Designing a nanobody against a Rhodobacterales ferredoxin

A tyrosine on one strand of the target stood out in this site, because two side chains of the starting nanobody leaned on it and one of them also hydrogen-bonded to it. The target was a ferredoxin from Rhodobacterales. Every structure and binding effect described here was predicted by computer, not measured.

Target sequence: MFIIITDKPGEYSSELDANVQPVESWKYIFYGKQQATFTIGEVTSEDARIKIIDAQDASCVNSVPSKFFGDFSDIEAARAEINELIHFSDIDARLEKV

Starting nanobody (VHH): QVQLVESGGGLVQAGGSLRLSCAASRRGGRIYIMAWFRQAPGKEREFVAKINLWNGYATYGDSVKGRFTISRDNAEYLVYLQMDSLKPEDTAVYYCAADHDFFAGESEEAYDYWGQGTQVTVSS

Computed backbone of the complex, before any changes:
């Protein structure tokens, strides 16, 4: 089972627990500026949680169950969802594999 | 089509508290961002708060930061706005908004779906 984790520079970052194995990551570039990083992770336990950490105040942490980040049966389904999450109406929007 | 219904508005004394709710219907696709805006008489609509339903990350307008808290219950596409330490200048119609764009920002143009609004009046 796969999930999608997001980091947004200047706003928040995501911290994986041991029950999520990162598989691949993609930078979302919009008009030459990175808007986000998407990481596809493989969940190895239903108890997996993701910590969302505020970029301006690292003591502000929100622990979120992994089920809120998707339930993708294969990596191709997760990749397709990343494309749905980004804005494609503009010619200067792209994904760069990390 | 996504439909939004606000509730919880009313009259409250300055220094008091009020909790608004907004429920979104599930029709029309996945909602990623829900937000509150407000409009006082004779003023432009002002951003109050937004929350990402995917990861729970919330941001606030400068005038309400530290006094208002947005929260969510994803089981029902339901968000709350807890408003504490209310001031007369918080008097406005409060609007719930929602959008499919994971990166919807703080401008009203970023949101396709809007509720009818709920009146909040703070007496001095």

Numbering runs sequentially along each chain and follows no antibody scheme. The tyrosine was target Y12, and its partners were N55 and Y57 in the binder's CDR2. Next to them, binder W54 lay against target I4 and F69. In CDR1, R30 formed a salt bridge with target E81, and Y32 hydrogen-bonded to the same glutamate. In CDR3, F102 met target T6 and L85, while F103 covered target K8, Y28, A36 and F38. Each round mutated the incumbent, the best design so far.

Round 1 tried G105P in CDR3, which came out about level in the prediction. Neither glycine nor proline kept a steady contact with the target. A close approach between two positive charges, binder K50 and target K8, disappeared without evident benefit, and the starting design remained the incumbent.

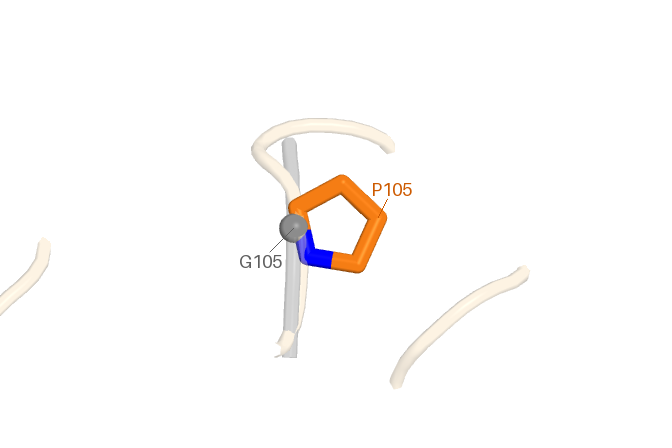
G105P, with no target residue near enough to draw; close-ups show the old side chain in gray, the new one in orange and target residues in blue. Each close-up shows one of several predicted models, with close polar atoms joined by dashes; only those that persist from model to model count as bonds in the text.

In round 2, F102L in CDR3 outperformed the incumbent in silico and was kept. Phenylalanine had rested on target T6 and L85, whereas leucine only grazed T6 and F38. Elsewhere, binder K50 gained a salt bridge with target E11, and binder D101 settled against target F88. The smaller side chain may have let the surrounding interface seat better.

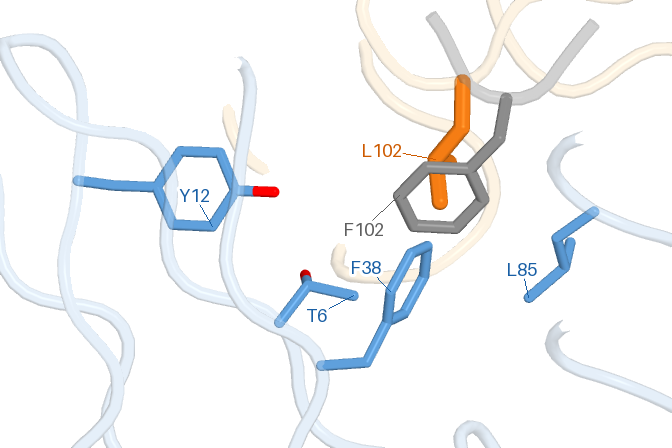
F102L beside target T6, Y12, F38 and L85.

Round 3 made Y57F in CDR2, which was predicted to boost binding and was carried forward. Removing the hydroxyl cost hydrogen bonds to target D54 and the backbone of E11, but the ring stayed against target E11, Y12, I52 and D54. A polar group must shed water to enter an interface, and these bonds perhaps did not repay that cost.

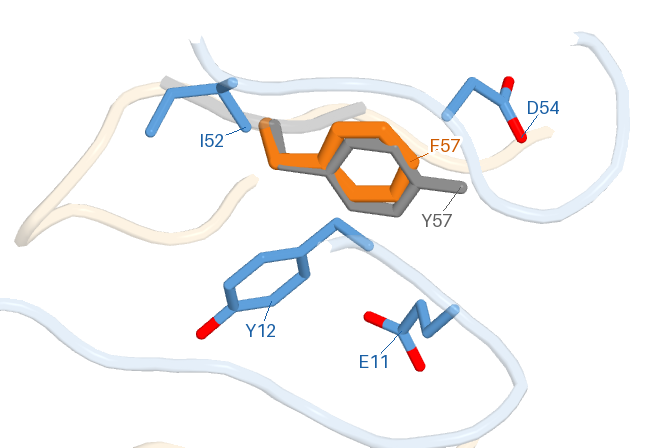
Y57F among target E11, Y12, I52 and D54.

L102S, in round 4, came out far behind in the prediction. Leucine had made only light contact with target T6 and F38, yet with serine the binder could not be placed reliably. Together with round 2, this suggested that this CDR3 position preferred a nonpolar side chain of moderate size.

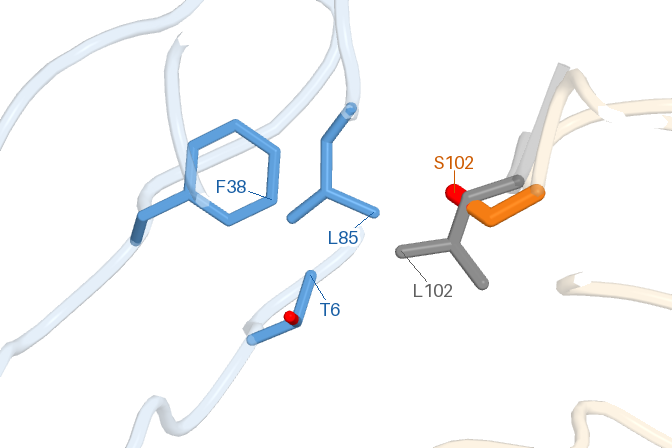
L102S near target T6, F38 and L85.

Round 5 introduced Y32M in CDR1, which was computed to be favorable and joined the incumbent. By then the tyrosine no longer hydrogen-bonded to target E81 and simply lay against L85, on a target helix. Methionine kept that contact, and binder N52 gained a hydrogen bond to target Y12. A flexible, nonpolar chain plausibly fitted the leucine more easily than a rigid ring did.

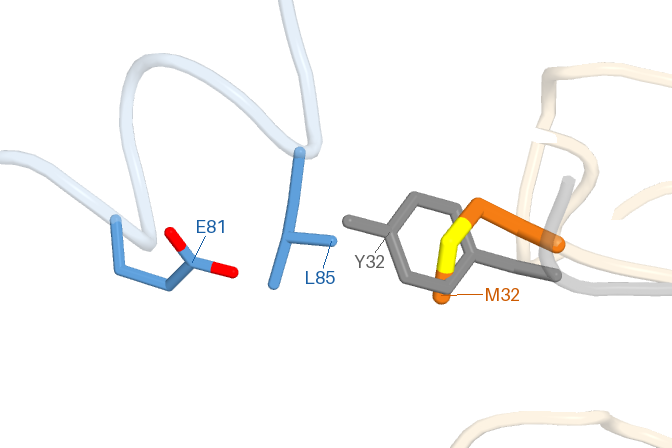
Y32M with target E81 and L85.

In round 6, R30L in CDR1 underperformed by a wide margin in silico. Arginine had paired with the negative charge of target E81, which leucine cannot do, and the variant had no dependable modelled position. Loss of the salt bridge was the likely cause.

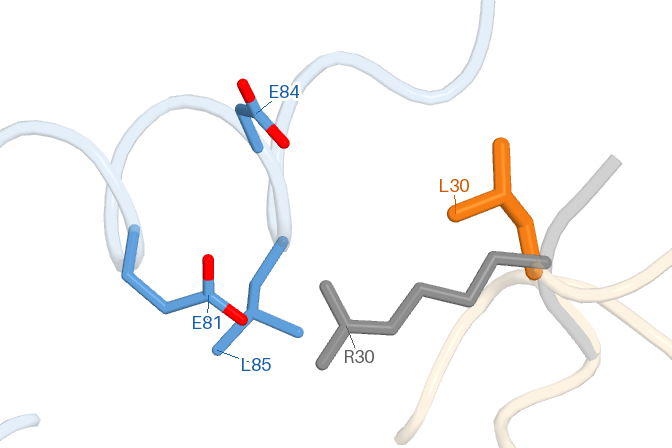
R30L overlaid on the earlier design's pose, near target E81, E84 and L85.

Round 7 combined N55T+D101Y+A104P and was predicted to diminish binding greatly. In CDR2, N55 had hydrogen-bonded to target Y12 and nestled against Y12 and F69. In CDR3, D101 had rested on target F88, and A104 had brushed target K8. No trustworthy complex emerged, and the loss could not be assigned to any one mutation.

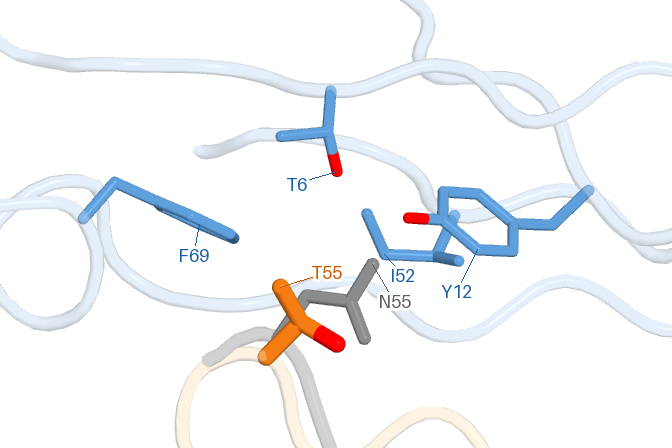
N55T overlaid on the earlier design's pose, with target T6, Y12, I52 and F69.

Round 8 combined D101N+G105L+D112K, all in CDR3, and came out ahead in the prediction, so all three were kept. Position 101 exchanged its contact with target F88 for glancing ones with target Y28, F30 and Y31. Where glycine had only skimmed target K8, L105 lay against target Y31 and Q34. Position 112 had no steady contact before or after.

Binder F103 also gained target F30 while losing a backbone hydrogen bond to target K8. One like-charge pairing, binder K50 with target K8, gave way to another, binder E106 with target E11. The added nonpolar contact may have driven the gain, but none of the three mutations was tested alone.

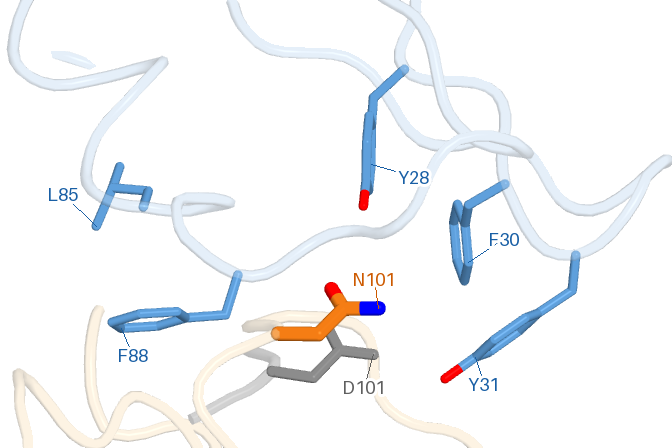
D101N with target Y28, F30, Y31, L85 and F88.

Round 9 tested R30P, which was computed to be strongly unfavorable. Proline removed the charge that had paired with target E81, and the binder's placement became uncertain. Proline also restricts the backbone, but since leucine had fared similarly, the missing salt bridge was the simpler explanation.

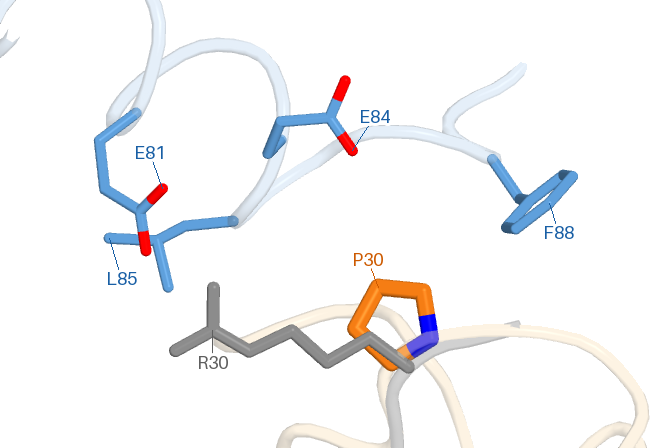
R30P superimposed on the earlier design's pose, near target E81, E84, L85 and F88.

H100F in CDR3, the mutation of round 10, came out far behind in the prediction. Both rings lay against F88 in a target loop, but binder L105 lost its contact with target Q34. That small difference did not readily explain so large a drop.

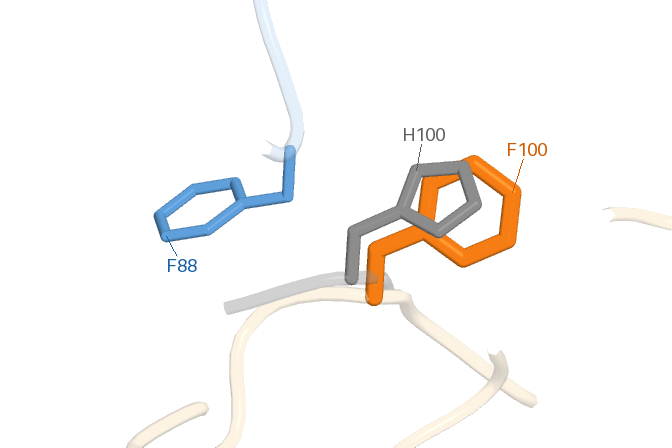
H100F beside target F88.

In round 11, G29L+K50E+N52F underperformed heavily in silico and gave no reliable pose. G29 in CDR1 had just reached target F88, while in CDR2, K50 had formed a salt bridge with target E11 and N52 a hydrogen bond with target Y12. Glutamate would repel E11, and a phenylalanine side chain cannot make that hydrogen bond, though the effects were not separated.

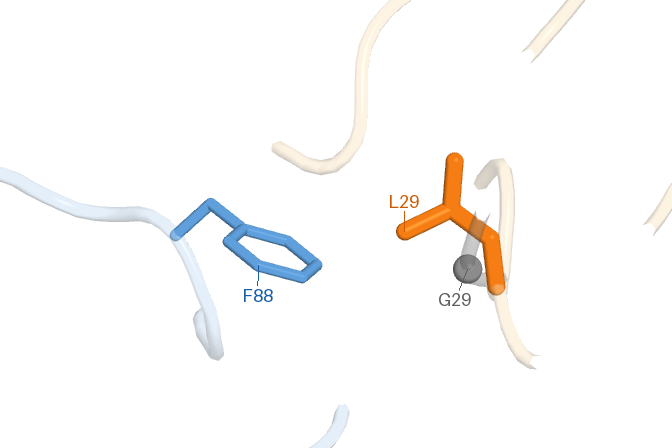
G29L superimposed on the earlier design's pose, next to target F88.

Round 12 brought N55I+H100L+N101F, predicted to diminish binding sharply. Binder N55 had hydrogen-bonded to target Y12, H100 had leaned on target F88, and N101 had lightly touched target Y28, F30 and Y31. With all three made nonpolar, the complex could not be modelled with confidence. An aromatic target surface evidently did not guarantee a fit for greasier side chains.

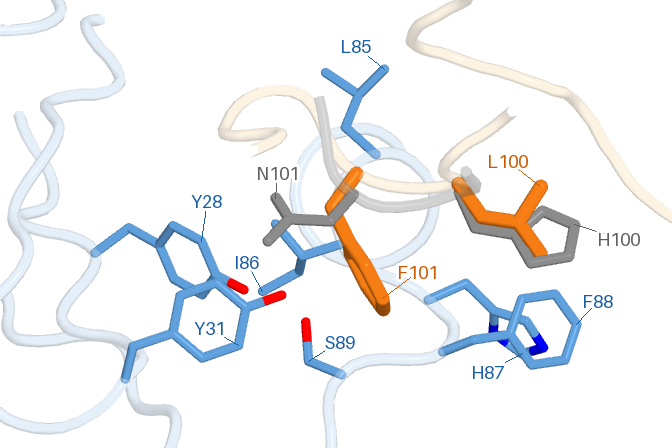
N101F and H100L laid onto the earlier design's pose, with target residues including Y28, Y31, L85 and F88.

For round 13, G29S+F57S+L102F was computed to be highly unfavorable, with no credible placement. Binder G29 and L102 had made only marginal contacts, with target F88 and T6 respectively, whereas F57 had covered target E11, Y12, I52 and D54. Losing that ring was a plausible cause, but L102F also undid an earlier gain, and G29S may have contributed.

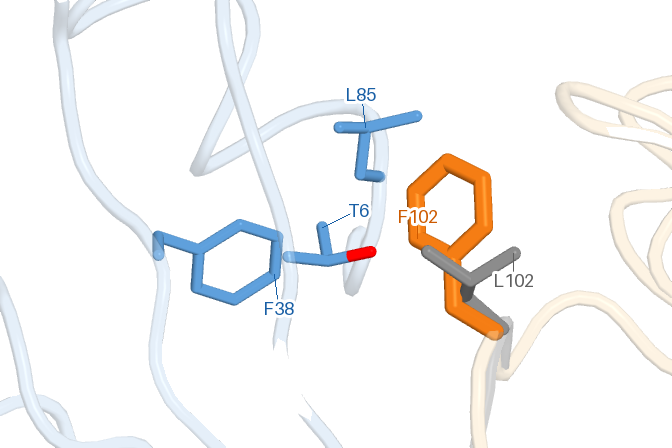
L102F laid onto the earlier design's pose, near target T6, F38 and L85.

Round 14 tried M32Y+N101D+L105P and came out far behind in the prediction. Binder Y32 kept target L85 and regained its hydrogen bond to E81, D101 moved onto target I86, and L102 formed a backbone-to-backbone hydrogen bond with target L85. However, proline gave up the leucine's contacts with target Y31 and Q34, and binder F103 lost target F30. The new hydrogen bonds apparently did not make up for the lost packing.

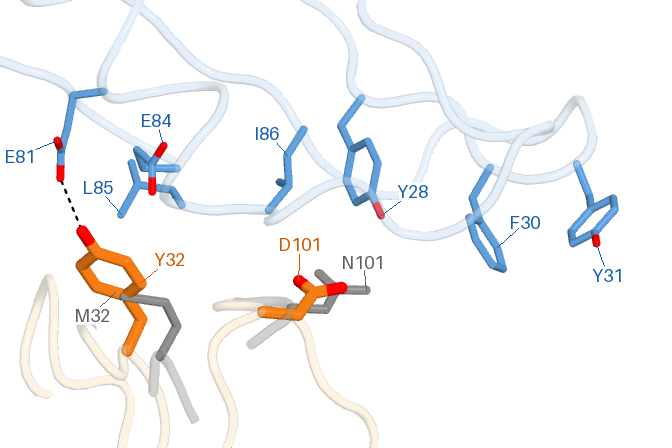
N101D and M32Y with target residues including Y28, F30, Y31, E81, L85 and I86.

In round 15, H100Y underperformed severely in silico. Histidine had rested on target F88, while tyrosine left the binder without a dependable pose. Since phenylalanine had also fallen far behind, the smaller ring of histidine or its nitrogen atoms may have mattered.

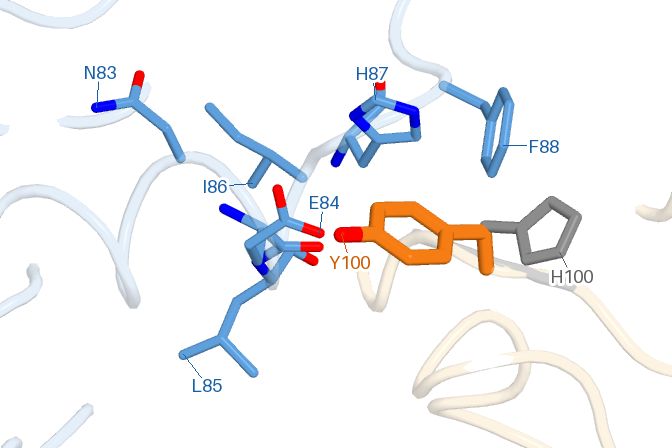
H100Y overlaid on the earlier design's pose, beside target N83 through F88.

Round 16 made N101M, which was predicted to diminish binding greatly. Asparagine had only brushed target Y28, F30 and Y31, yet the methionine variant could not be positioned reliably. Such faint contacts did not explain the result, although a short polar residue might have supported the shape of CDR3.

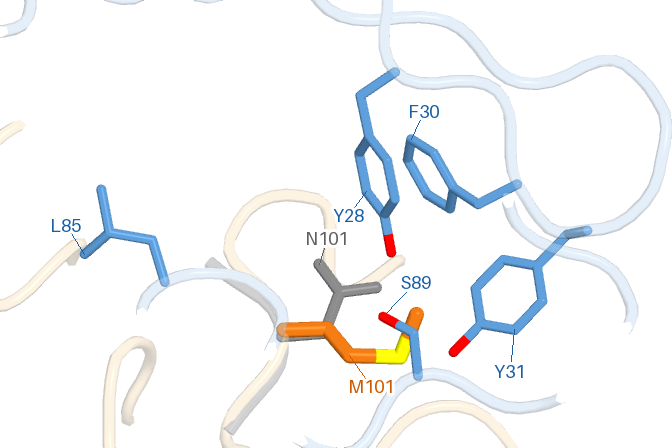
N101M overlaid on the earlier design's pose, with target Y28, F30, Y31, L85 and S89.

F57Y, in round 17, was computed to be strongly unfavorable. The ring kept the same neighbors, and the hydrogen bonds to target D54 and the backbone of E11 returned. This mirrored round 3 in a different background: the predictions preferred the ring without its hydroxyl, despite the bonds that group could make.

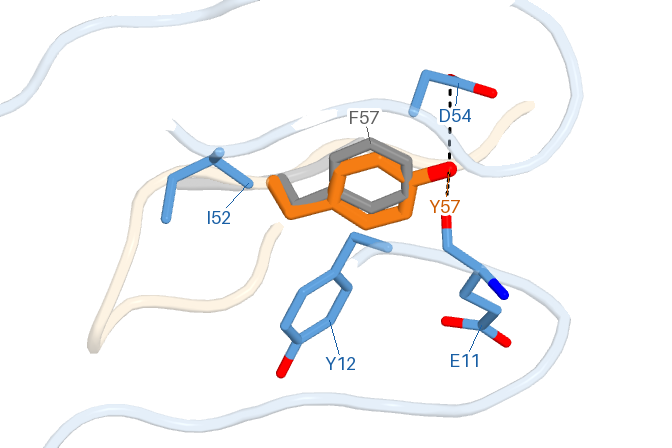
F57Y among target E11, Y12, I52 and D54.

Round 18 tested N55E+F57Y+L102I, which came out far behind in the prediction and yielded no convincing complex. It replaced the asparagine bonded to target Y12, restored the hydroxyl near target E11 and D54, and altered the branching of the residue that grazed target T6. F57Y had already been costly alone, so little could be inferred about the other two.

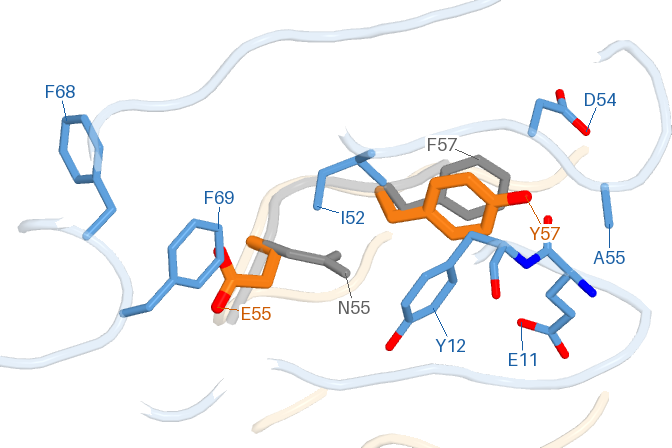
N55E and F57Y laid onto the earlier design's pose, with target residues including E11, Y12, I52, D54 and F69.

The best design overall was the incumbent from round 8, carrying Y32M+Y57F+D101N+F102L+G105L+D112K. It far outperformed the starting nanobody in silico, and its interface was predicted with confidence.

Final sequence: QVQLVESGGGLVQAGGSLRLSCAASRRGGRIMIMAWFRQAPGKEREFVAKINLWNGFATYGDSVKGRFTISRDNAEYLVYLQMDSLKPEDTAVYYCAADHNLFALESEEAYKYWGQGTQVTVSS

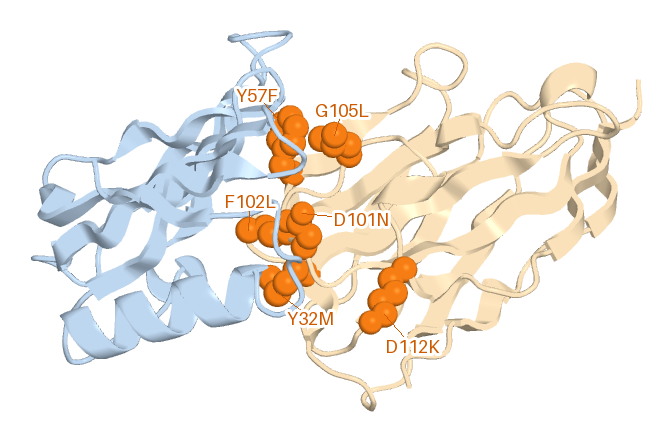
The whole final complex, with the target in pale blue, the binder in pale orange and side chains that differ from the start as orange spheres.

Against this target, the predictions favored an aromatic core in the binder: W54 on target I4, F69 and L85, F57 on the patch around target Y12 and I52, and F103 across the strands bearing target Y28, F30 and F38. W54 and F103 were never mutated, so their importance was inferred from contacts alone. Around this core the predictions favored flexible or medium-sized nonpolar side chains, namely M32 on target L85, L102 near target T6 and, as part of a joint change, L105 on target Y31 and Q34.

They also favored keeping a positive charge at binder position 30 for target E81, histidine at 100 for target F88, and a short polar residue at 101. The links from binder K50 to target E11, and from binder N52 and N55 to target Y12, looked worth preserving, though they were altered only in combinations. The changes to avoid were removing the charge at 30, adding a hydroxyl to the ring at 57, enlarging the ring at 100, placing methionine at 101 and shrinking 102 to serine.